An antibody Fv against an XRE family transcriptional regulator

The binder covered a largely helical surface of an XRE family transcriptional regulator from Betaproteobacteria, taking in an arginine-rich helix near the N-terminus, a central helix and its following loop, and the C-terminal helix. The structures and binding changes described here were all computed, and none was measured.

Target sequence: MHNIIFGRTLRNLRLQRKLSQEKLAFEAELDRTCISLLELGYRSPKLDTLVALSRGLNMSASEFFLAIATGIESTLSKYQK

Starting Fv: VH: QVQLVQSGAEVKKPGSSVKVSCKASGGLFKKSIFSWVRQAPGQGLEWMGWIFPARRLTNYAQKFQGRVIITADESSNTAYMELNSLKSEDTAVYYCAKDELIYDGEYGDLELVPFAIWGQGTMVTVSS VL: DIVLTQTPLSLPVSLGDQASISCRSSQSLLYSYVLNDLHWYLQKPGQSPKLLIYKASNRASGVPDRFSGSGSGTDFTLKISRVEAEDLGVYFCSQEDLILFFTFGAGTKLELK

The predicted pose of the binder on its target:
């Protein structure tokens, strides 16, 4: 559940910045497959991956982590009861 | 070509339960999201929930929480939907539907399209 | 919960008419980055629904080019440039919330006058 919410949060942030999966992977120095698996919720991100994604999105780590935390908390609050 | 074949029509009494099956052929069963959607006579489509076998996850619409159980048997490539404590209002056609992954968007991003493939439907009638 | 409002609920047409069906989301998508995750389905009489348009504007395989979808945010439109007999049935829009929860519009019945 958390990985699905994370993946959709990542997809939303990427689309807001008008980035393709390929371009985000390039900017974050990650494989394009890593981006697609993360966005589909198939994979849990490591801390180093999260930091790399924040740079690829042109966000501070704190801004990115807050967006993730907000996405998880608001989604669980909204759809679990 | 992926096909979803559902079990046959059922007639049930109020207070009983029904379990509808959906057998998938073709494609990768474990890596697919299977949804159940119902349609009361003359009415619209109502999403009930989904199962994602590869992640061992289920999710239910709030209306059906506590009454619906969605399961999967990977050995037979079959998804199941069980609806308990049946009422006359549960009379409907019950569909299973499967997602599809498509390369979409300006640069061909990998995207998920829900309800891309549908079963033939299973009529469940609840009457005394 | 997202509520999808389709208008009209019934659309009587003559063959060859242009038809237009609207789907409006109750939830503001101004704070959502996924503005085009709206899909259209056609259910012909006695049949299962079939995917028609995905991601607001993309025709599914085998769908004729007389069907077009448009819109973003909260307002989406399906157009049929020249209605044919095989186009008759009920059109549903569907929207996802984070692929966790899904909703359908009430449907628009396209029928002959």
């Amino acid at each position: 559940m958390h990985n699905i919410i994370f993946g959709r949060t990542l997809r939303n942030l990427r689309l807001q910045r008008k980035l393709s999966q390929e371009k985000l992977a390039f900017e974050a120095e990650l494989d394009r497959t890593c981006i697609s698996l993360l966005e589909l919720g198939y994979r849990s991100p490591k801390l180093d991956t999260l930091v790399a994604l924040s740079r690829g999105l042109n966000m501070s780590a704190s801004e990115f982590f807050l967006a993730i935390a907000t996405g998880i908390e608001s989604t669980l609050s909204k759809y679990q009861k | 070509q992926v096909q979803l074949v559902q079990s046959g029509a059922e007639v049930k009494k109020p207070g009983s339960s029904v379990k509808v099956s959906c057998k998938a052929s073709g494609g990768l069963f474990k890596k697919s999201i299977f949804s159940w959607v119902r349609q009361a006579p003359g009415q619209g489509l109502e999403w009930m929930g989904w199962i994602f076998p590869a992640r061992r996850l289920t999710n239910y619409a709030q209306k059906f929480q506590g009454r619906v159980i969605i399961t999967a048997d990977e050995s037979s490539n079959t998804a199941y939907m069980e609806l308990n404590s049946l009422k006359s209002e549960d009379t409907a056609v019950y569909y299973c539907a499967k997602d599809e992954l498509i390369y979409d968007g300006e640069y061909g991003d990998l995207e998920l399209v829900p309800f891309a493939i549908w079963g033939q439907g299973t009529m469940v009638t609840v009457s005394s | 919960d997202i509520v999808l409002t389709q208008t009209p609920l019934s659309l009587p047409v003559s063959l060859g008419d242009q038809a237009s069906i609207s789907c409006r989301s109750s939830q503001s998508l101004l704070y959502s980055y996924v503005l085009n995750d709206l899909h259209w389905y056609l259910q012909k009489p006695g049949q299962s629904p079939k995917l028609l348009i995905y991601k607001a504007s993309n025709r599914a395989s085998g769908v004729p080019d007389r069907f077009s979808g448009s819109g973003s945010g909260t307002d989406f439109t399906l157009k049929i440039s020249r209605v044919e007999a095989e186009d008759l049935g009920v059109y549903f829009c569907s929207q996802e919330d984070l692929i966790l929860f899904f909703t359908f519009g009430a449907g628009t019945k396209l029928e002959l006058k």

Numbering runs sequentially along each chain, not by an antibody scheme. Binder residues are marked VH or VL. At the start, VH D109, VH E111, VL D37 and VL E96 faced the target arginines R8, R11 and R14, while CDR-H2 lay against target Y42. Each mutant was built on the best design so far, called the template.

1. The mutant with VH L112->R, VL L35->F and VL F101->Y outperformed the starting design in silico and became the template. The leucine at VH 112 had only grazed target L40, whereas arginine lay against it and hydrogen-bonded to its backbone. VL F35 reached target N12, L15 and Q16, where leucine had made no steady contact, and VL Y101 stayed on target Y79. The added contacts probably helped, but no one change could be credited.

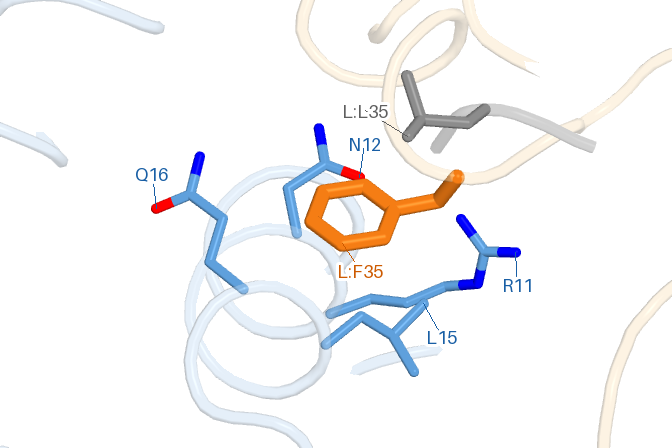
VL L35->F beside target R11, N12, L15 and Q16, with the old side chain gray, the new one orange and target residues blue. Dashes in these pictures mark polar contacts in a single prediction; the text goes by what most predictions agree on, which may be fewer bonds.

2. VH Y107->T also outperformed the template in silico and was carried forward. The tyrosine in CDR-H3 had rested on target S20 and made a backbone hydrogen bond to target R32, while threonine merely brushed S20. Contact was lost, so the contacts did not explain the gain.

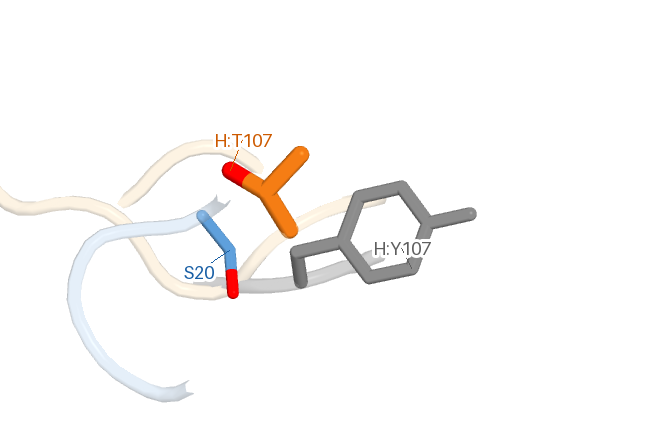
VH Y107->T near target S20.

3. Together, VH V113->I, VL Y33->N and VL L98->F matched the template in silico and were not kept. VH 113 had no steady target contact in either form, and VL 33 lost only a faint one with target N12. At VL 98, leucine had touched target I5 and R8, but phenylalanine met T75 and K78, perhaps an even trade.

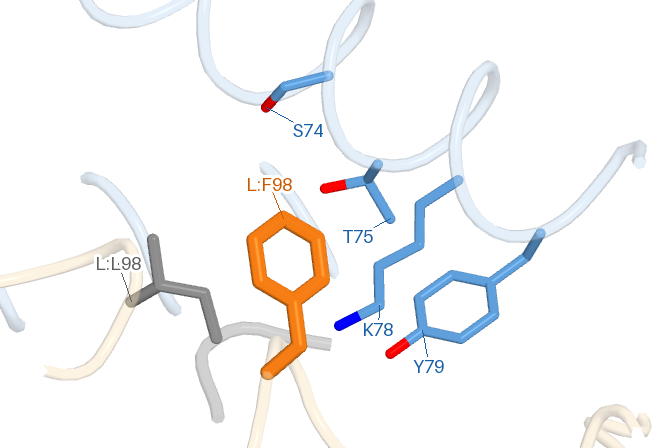
VL L98->F with target S74, T75, K78 and Y79, the old binder overlaid on the new pose.

4. With VH Y103->Q, performance in silico was about level, and the template stood. Both side chains only skimmed target R32, suggesting that the ring had contributed little.

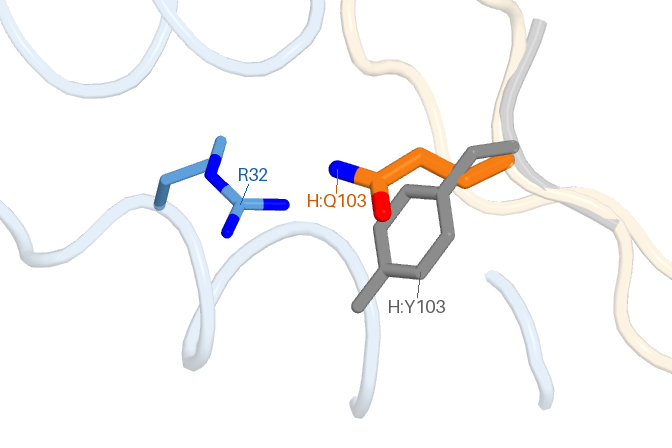
VH Y103->Q near target R32.

5. VL Y101->R underperformed in silico and was dropped. Arginine still lay against target Y79, as tyrosine had. An aromatic ring may have suited that neighbor better than a flexible, charged chain, though the contacts alone did not distinguish them.

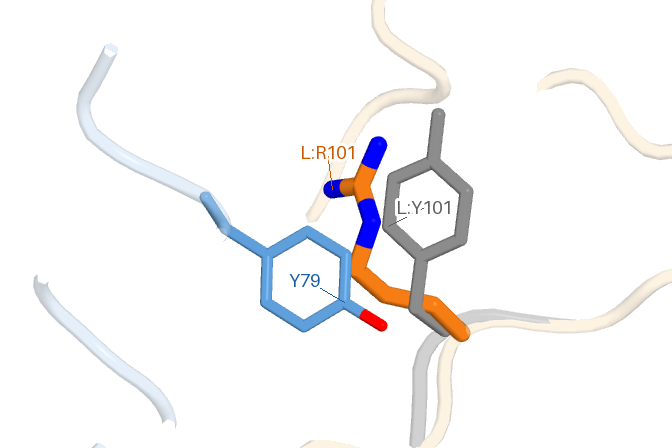
VL Y101->R beside target Y79.

6. Combining VH F52->L, VH L101->Y and VL Y31->R gave a mutant that underperformed heavily in silico. VH 52 kept target Y42 but lost I4, and VL 31 remained peripheral. Tyrosine at VH 101 retained target L40 and added packing and a hydrogen bond with Y42, yet VH K31, A54 and R55 all lost their packing against that ring. The larger residue may have crowded them, although its effect was not isolated.

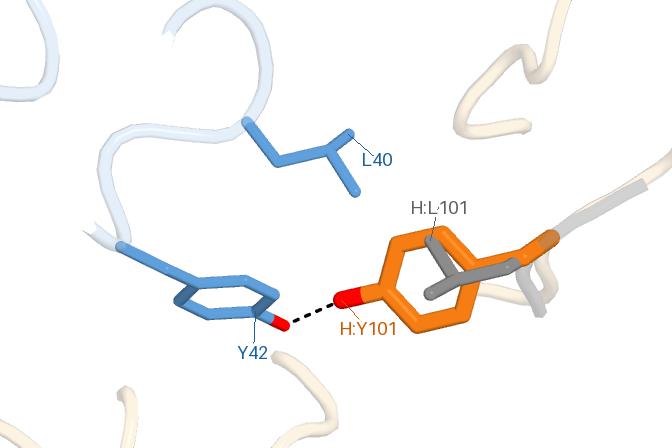
VH L101->Y with target L40 and Y42.

7. The mutant carrying VH L57->Y, VL D37->Y and VL Y101->A underperformed by a wide margin in silico. VH 57 stayed on target M1 and I4, adding a hydrogen bond to the M1 backbone, and VL A101 still touched target Y79. Tyrosine at VL 37 hydrogen-bonded to target R11 but could not replace the aspartate's salt bridges with R8 and R11. VH E111 also lost its bridge to target R14. Lost charge pairing was a plausible cause.

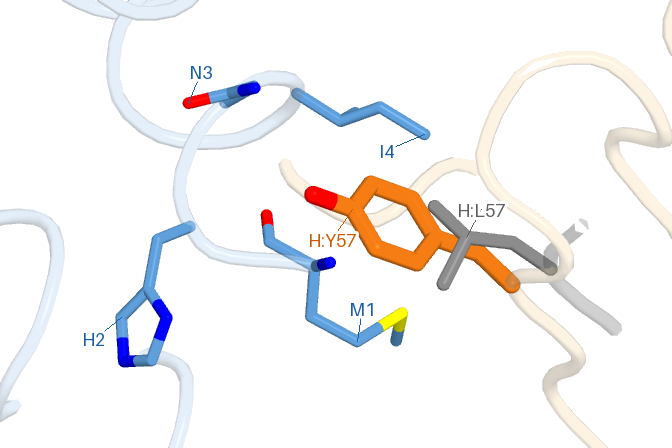
VH L57->Y with target M1, H2, N3 and I4.

8. VL D97->N tied with the template in silico and was not adopted. Asparagine kept the backbone hydrogen bond to target R8 and the hydrogen bond to target Y79, though it packed less against that ring. The charge here appeared dispensable.

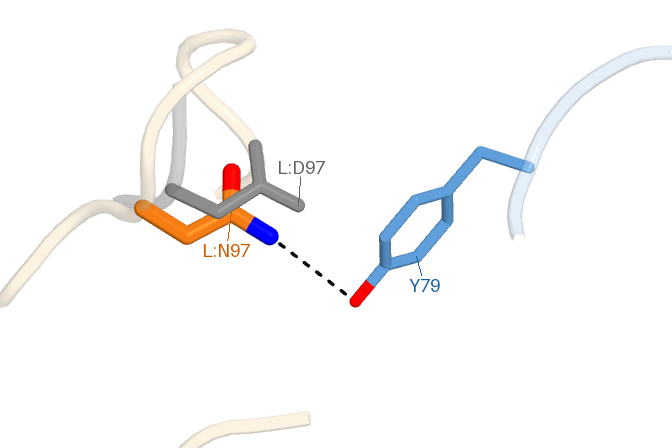
VL D97->N beside target Y79.

9. In silico, VH L101->M underperformed the template. Both residues rested on target L40, so the contacts offered little explanation. Branched leucine may simply have fitted this spot better than flexible methionine.

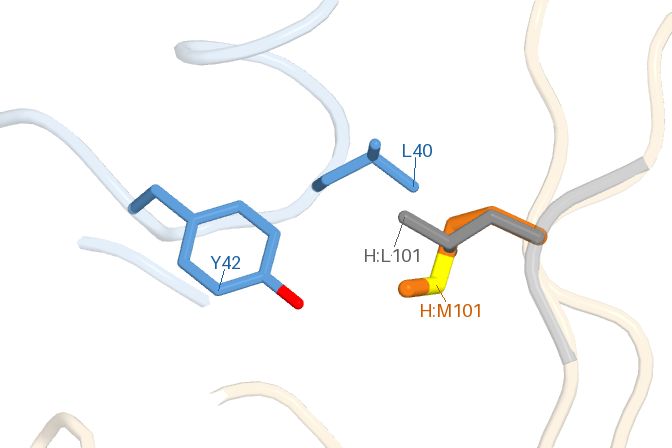
VH L101->M with target L40 and Y42.

10. VH L110->M, VH E111->W and VL Y101->F together underperformed severely in silico, and the pose shifted. VH 110 gave up target Q21, S36 and L40 for a backbone hydrogen bond to R11. Tryptophan at VH 111 lay against target R11 and L15, but the glutamate's salt bridges to R11 and R14 were gone. VL F101 stayed on target Y79, as in the starting design, making the neighboring CDR-H3 changes the likelier causes.

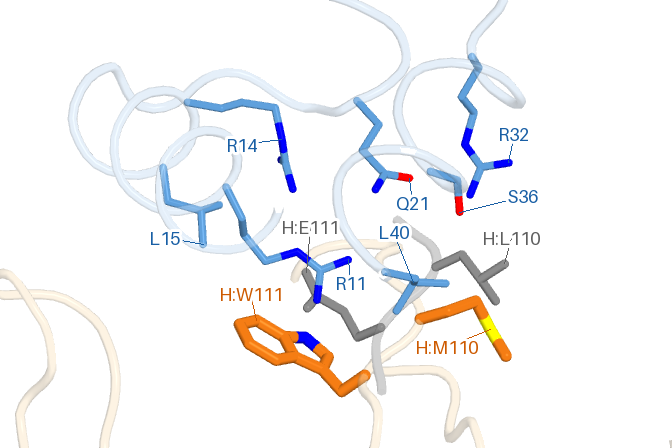
VH E111->W and VH L110->M among target R11, R14, L15, Q21, R32, S36 and L40.

11. On its own, VH L110->T underperformed in silico. Threonine preserved the backbone hydrogen bond to target Q21 and added a hydrogen bond to R32, but it lost leucine's packing against target S36 and L40. The new polar contact apparently did not make up for that nonpolar fit.

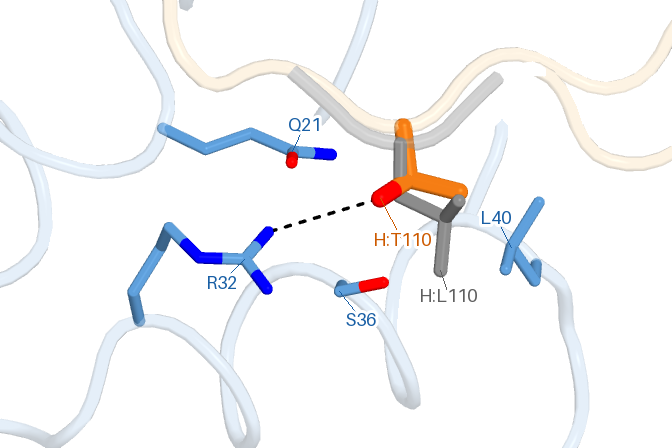
VH L110->T with target Q21, R32, S36 and L40.

12. VL V34->G neither outperformed nor underperformed in silico, so valine stayed. Valine had grazed target N12, and glycine was in similarly faint contact with R8, R11 and N12. This CDR-L1 side chain seemed to matter little.

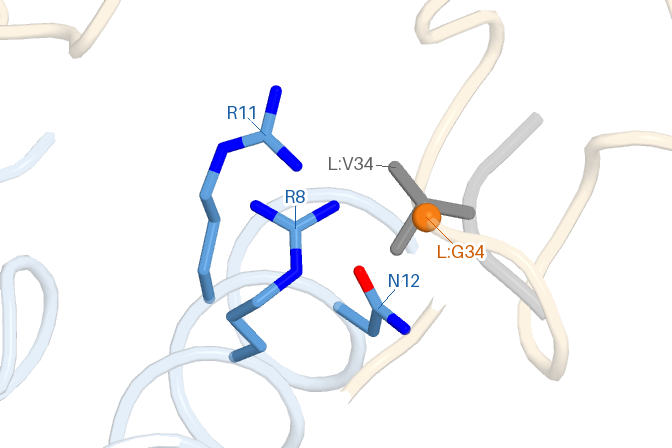
VL V34->G near target R8, R11 and N12.

13. A mutant with VH K31->M, VL S32->Q and VL D97->Y underperformed in silico. VH 31 kept its packing and backbone hydrogen bond with target Y42, and VL 32 stayed at the fringe near target N12. Tyrosine at VL 97 lost the hydrogen bonds to target R8 and Y79 and only brushed S74 and K78. Since asparagine had been tolerated there, bulk was a likelier problem than lost charge, though the other changes could have contributed.

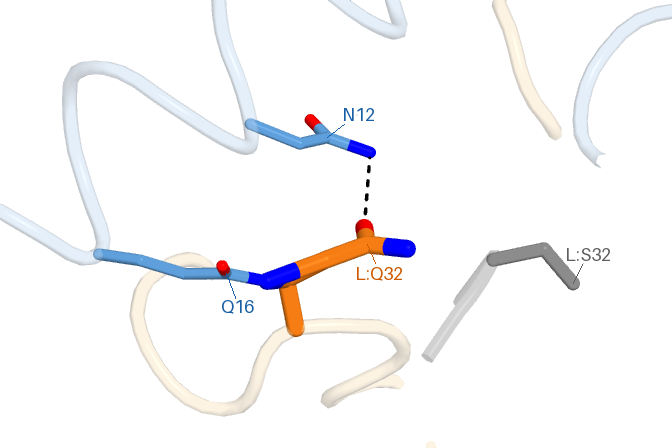
VL S32->Q near target N12 and Q16, the old binder overlaid on the new pose.

14. The single change VL D37->L underperformed sharply in silico. Leucine is close to aspartate in size but uncharged, and the salt bridges to target R8 and R11 gave way to a faint touch on R8. VH E111 again lost its bridge to target R14, and VL L100 came off target I4 and R8. The aspartate therefore seemed to support the surrounding interface as well as its own pairings.

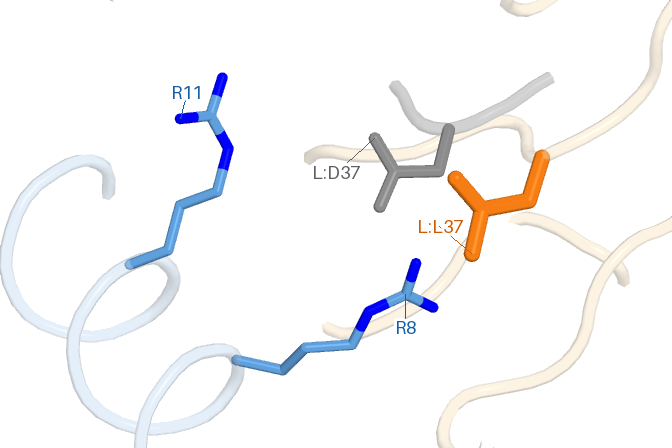
VL D37->L with target R8 and R11.

15. With VH L57->M, VL V34->Q and VL L98->A, the design underperformed in silico. VH 57 still covered target M1 and I4, and VL 34 remained marginal. Alanine at VL 98 kept target I5 but lost R8, and the backbone hydrogen bond from VL D97 to R8 disappeared. Mutant 3 had lost those same R8 contacts without penalty, perhaps because phenylalanine found other partners and alanine did not.

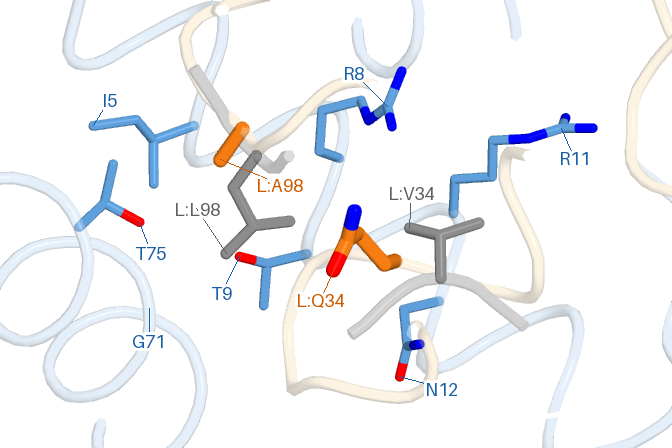
VL L98->A and VL V34->Q among target I5, R8, T9, R11, N12, G71 and T75.

16. VH K31->S performed on a par with the template in silico and was not retained. Like lysine, serine touched target Y42 and hydrogen-bonded to it through the backbone, which probably explained why side-chain length and charge made little difference.

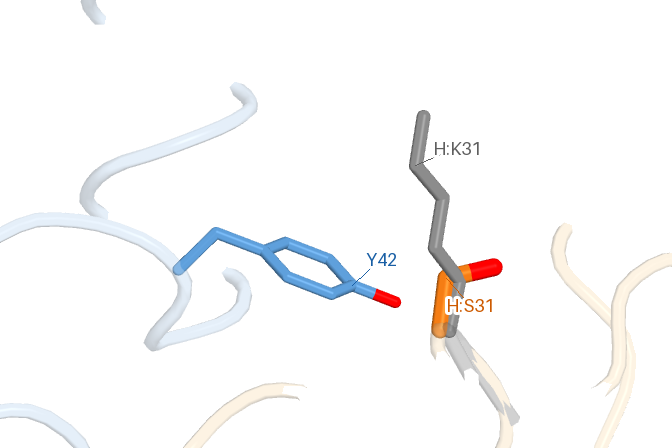
VH K31->S beside target Y42.

17. The combination of VH L110->Q, VL Y31->S and VL L100->S greatly underperformed in silico. Glutamine kept target Q21 and L40, exchanging leucine's packing on S36 for a hydrogen bond. VL 31 remained peripheral, while serine at VL 100 lost target I4 and scarcely reached R8. Making these leucine positions polar probably hurt, but their shares could not be separated.

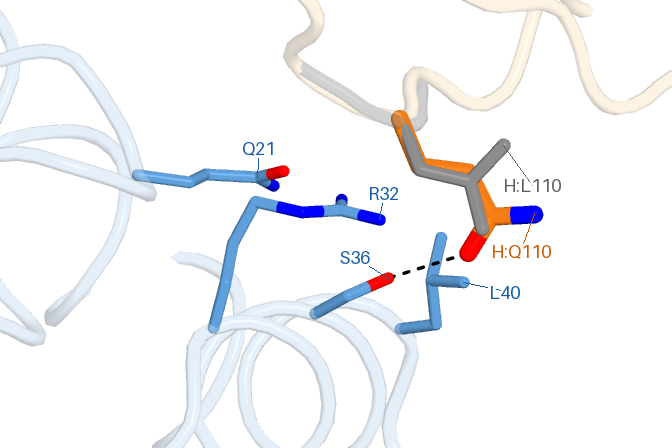
VH L110->Q with target Q21, R32, S36 and L40.

The best design overall was mutant 2, carrying VH Y107->T, VH L112->R, VL L35->F and VL F101->Y. It far outperformed the starting design in silico, and its interface was predicted with confidence.

Final Fv: VH: QVQLVQSGAEVKKPGSSVKVSCKASGGLFKKSIFSWVRQAPGQGLEWMGWIFPARRLTNYAQKFQGRVIITADESSNTAYMELNSLKSEDTAVYYCAKDELIYDGETGDLERVPFAIWGQGTMVTVSS VL: DIVLTQTPLSLPVSLGDQASISCRSSQSLLYSYVFNDLHWYLQKPGQSPKLLIYKASNRASGVPDRFSGSGSGTDFTLKISRVEAEDLGVYFCSQEDLILYFTFGAGTKLELK

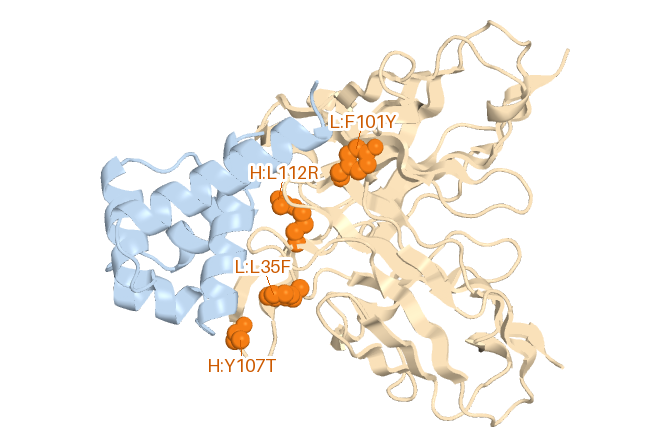
The final complex, with the target pale blue, the binder pale orange and side chains that differ from the start shown as orange spheres.

Above all, the predictions favored acidic side chains facing target R8, R11 and R14. The evidence was clearest for aspartate at VL 37, with VH D109, VH E111 and VL E96 completing the network. They also favored leucine at VH 101 and VH 110 against target L40, an aromatic ring at VL 101 against target Y79, and threonine over tyrosine at VH 107. A small hydrogen-bonding residue, charged or not, suited VL 97.

Less certain, because they were only changed in groups, were arginine at VH 112, phenylalanine at VL 35 and the sizeable nonpolar residues at VH 52, VH 57, VL 98 and VL 100 that covered the target's N-terminal end. VH 31, VH 103 and VL 34 tolerated the single changes tried. The predictions argued against removing the acids at VL 37 or VH 111, placing arginine at VL 101, or giving up leucine packing for an extra hydrogen bond.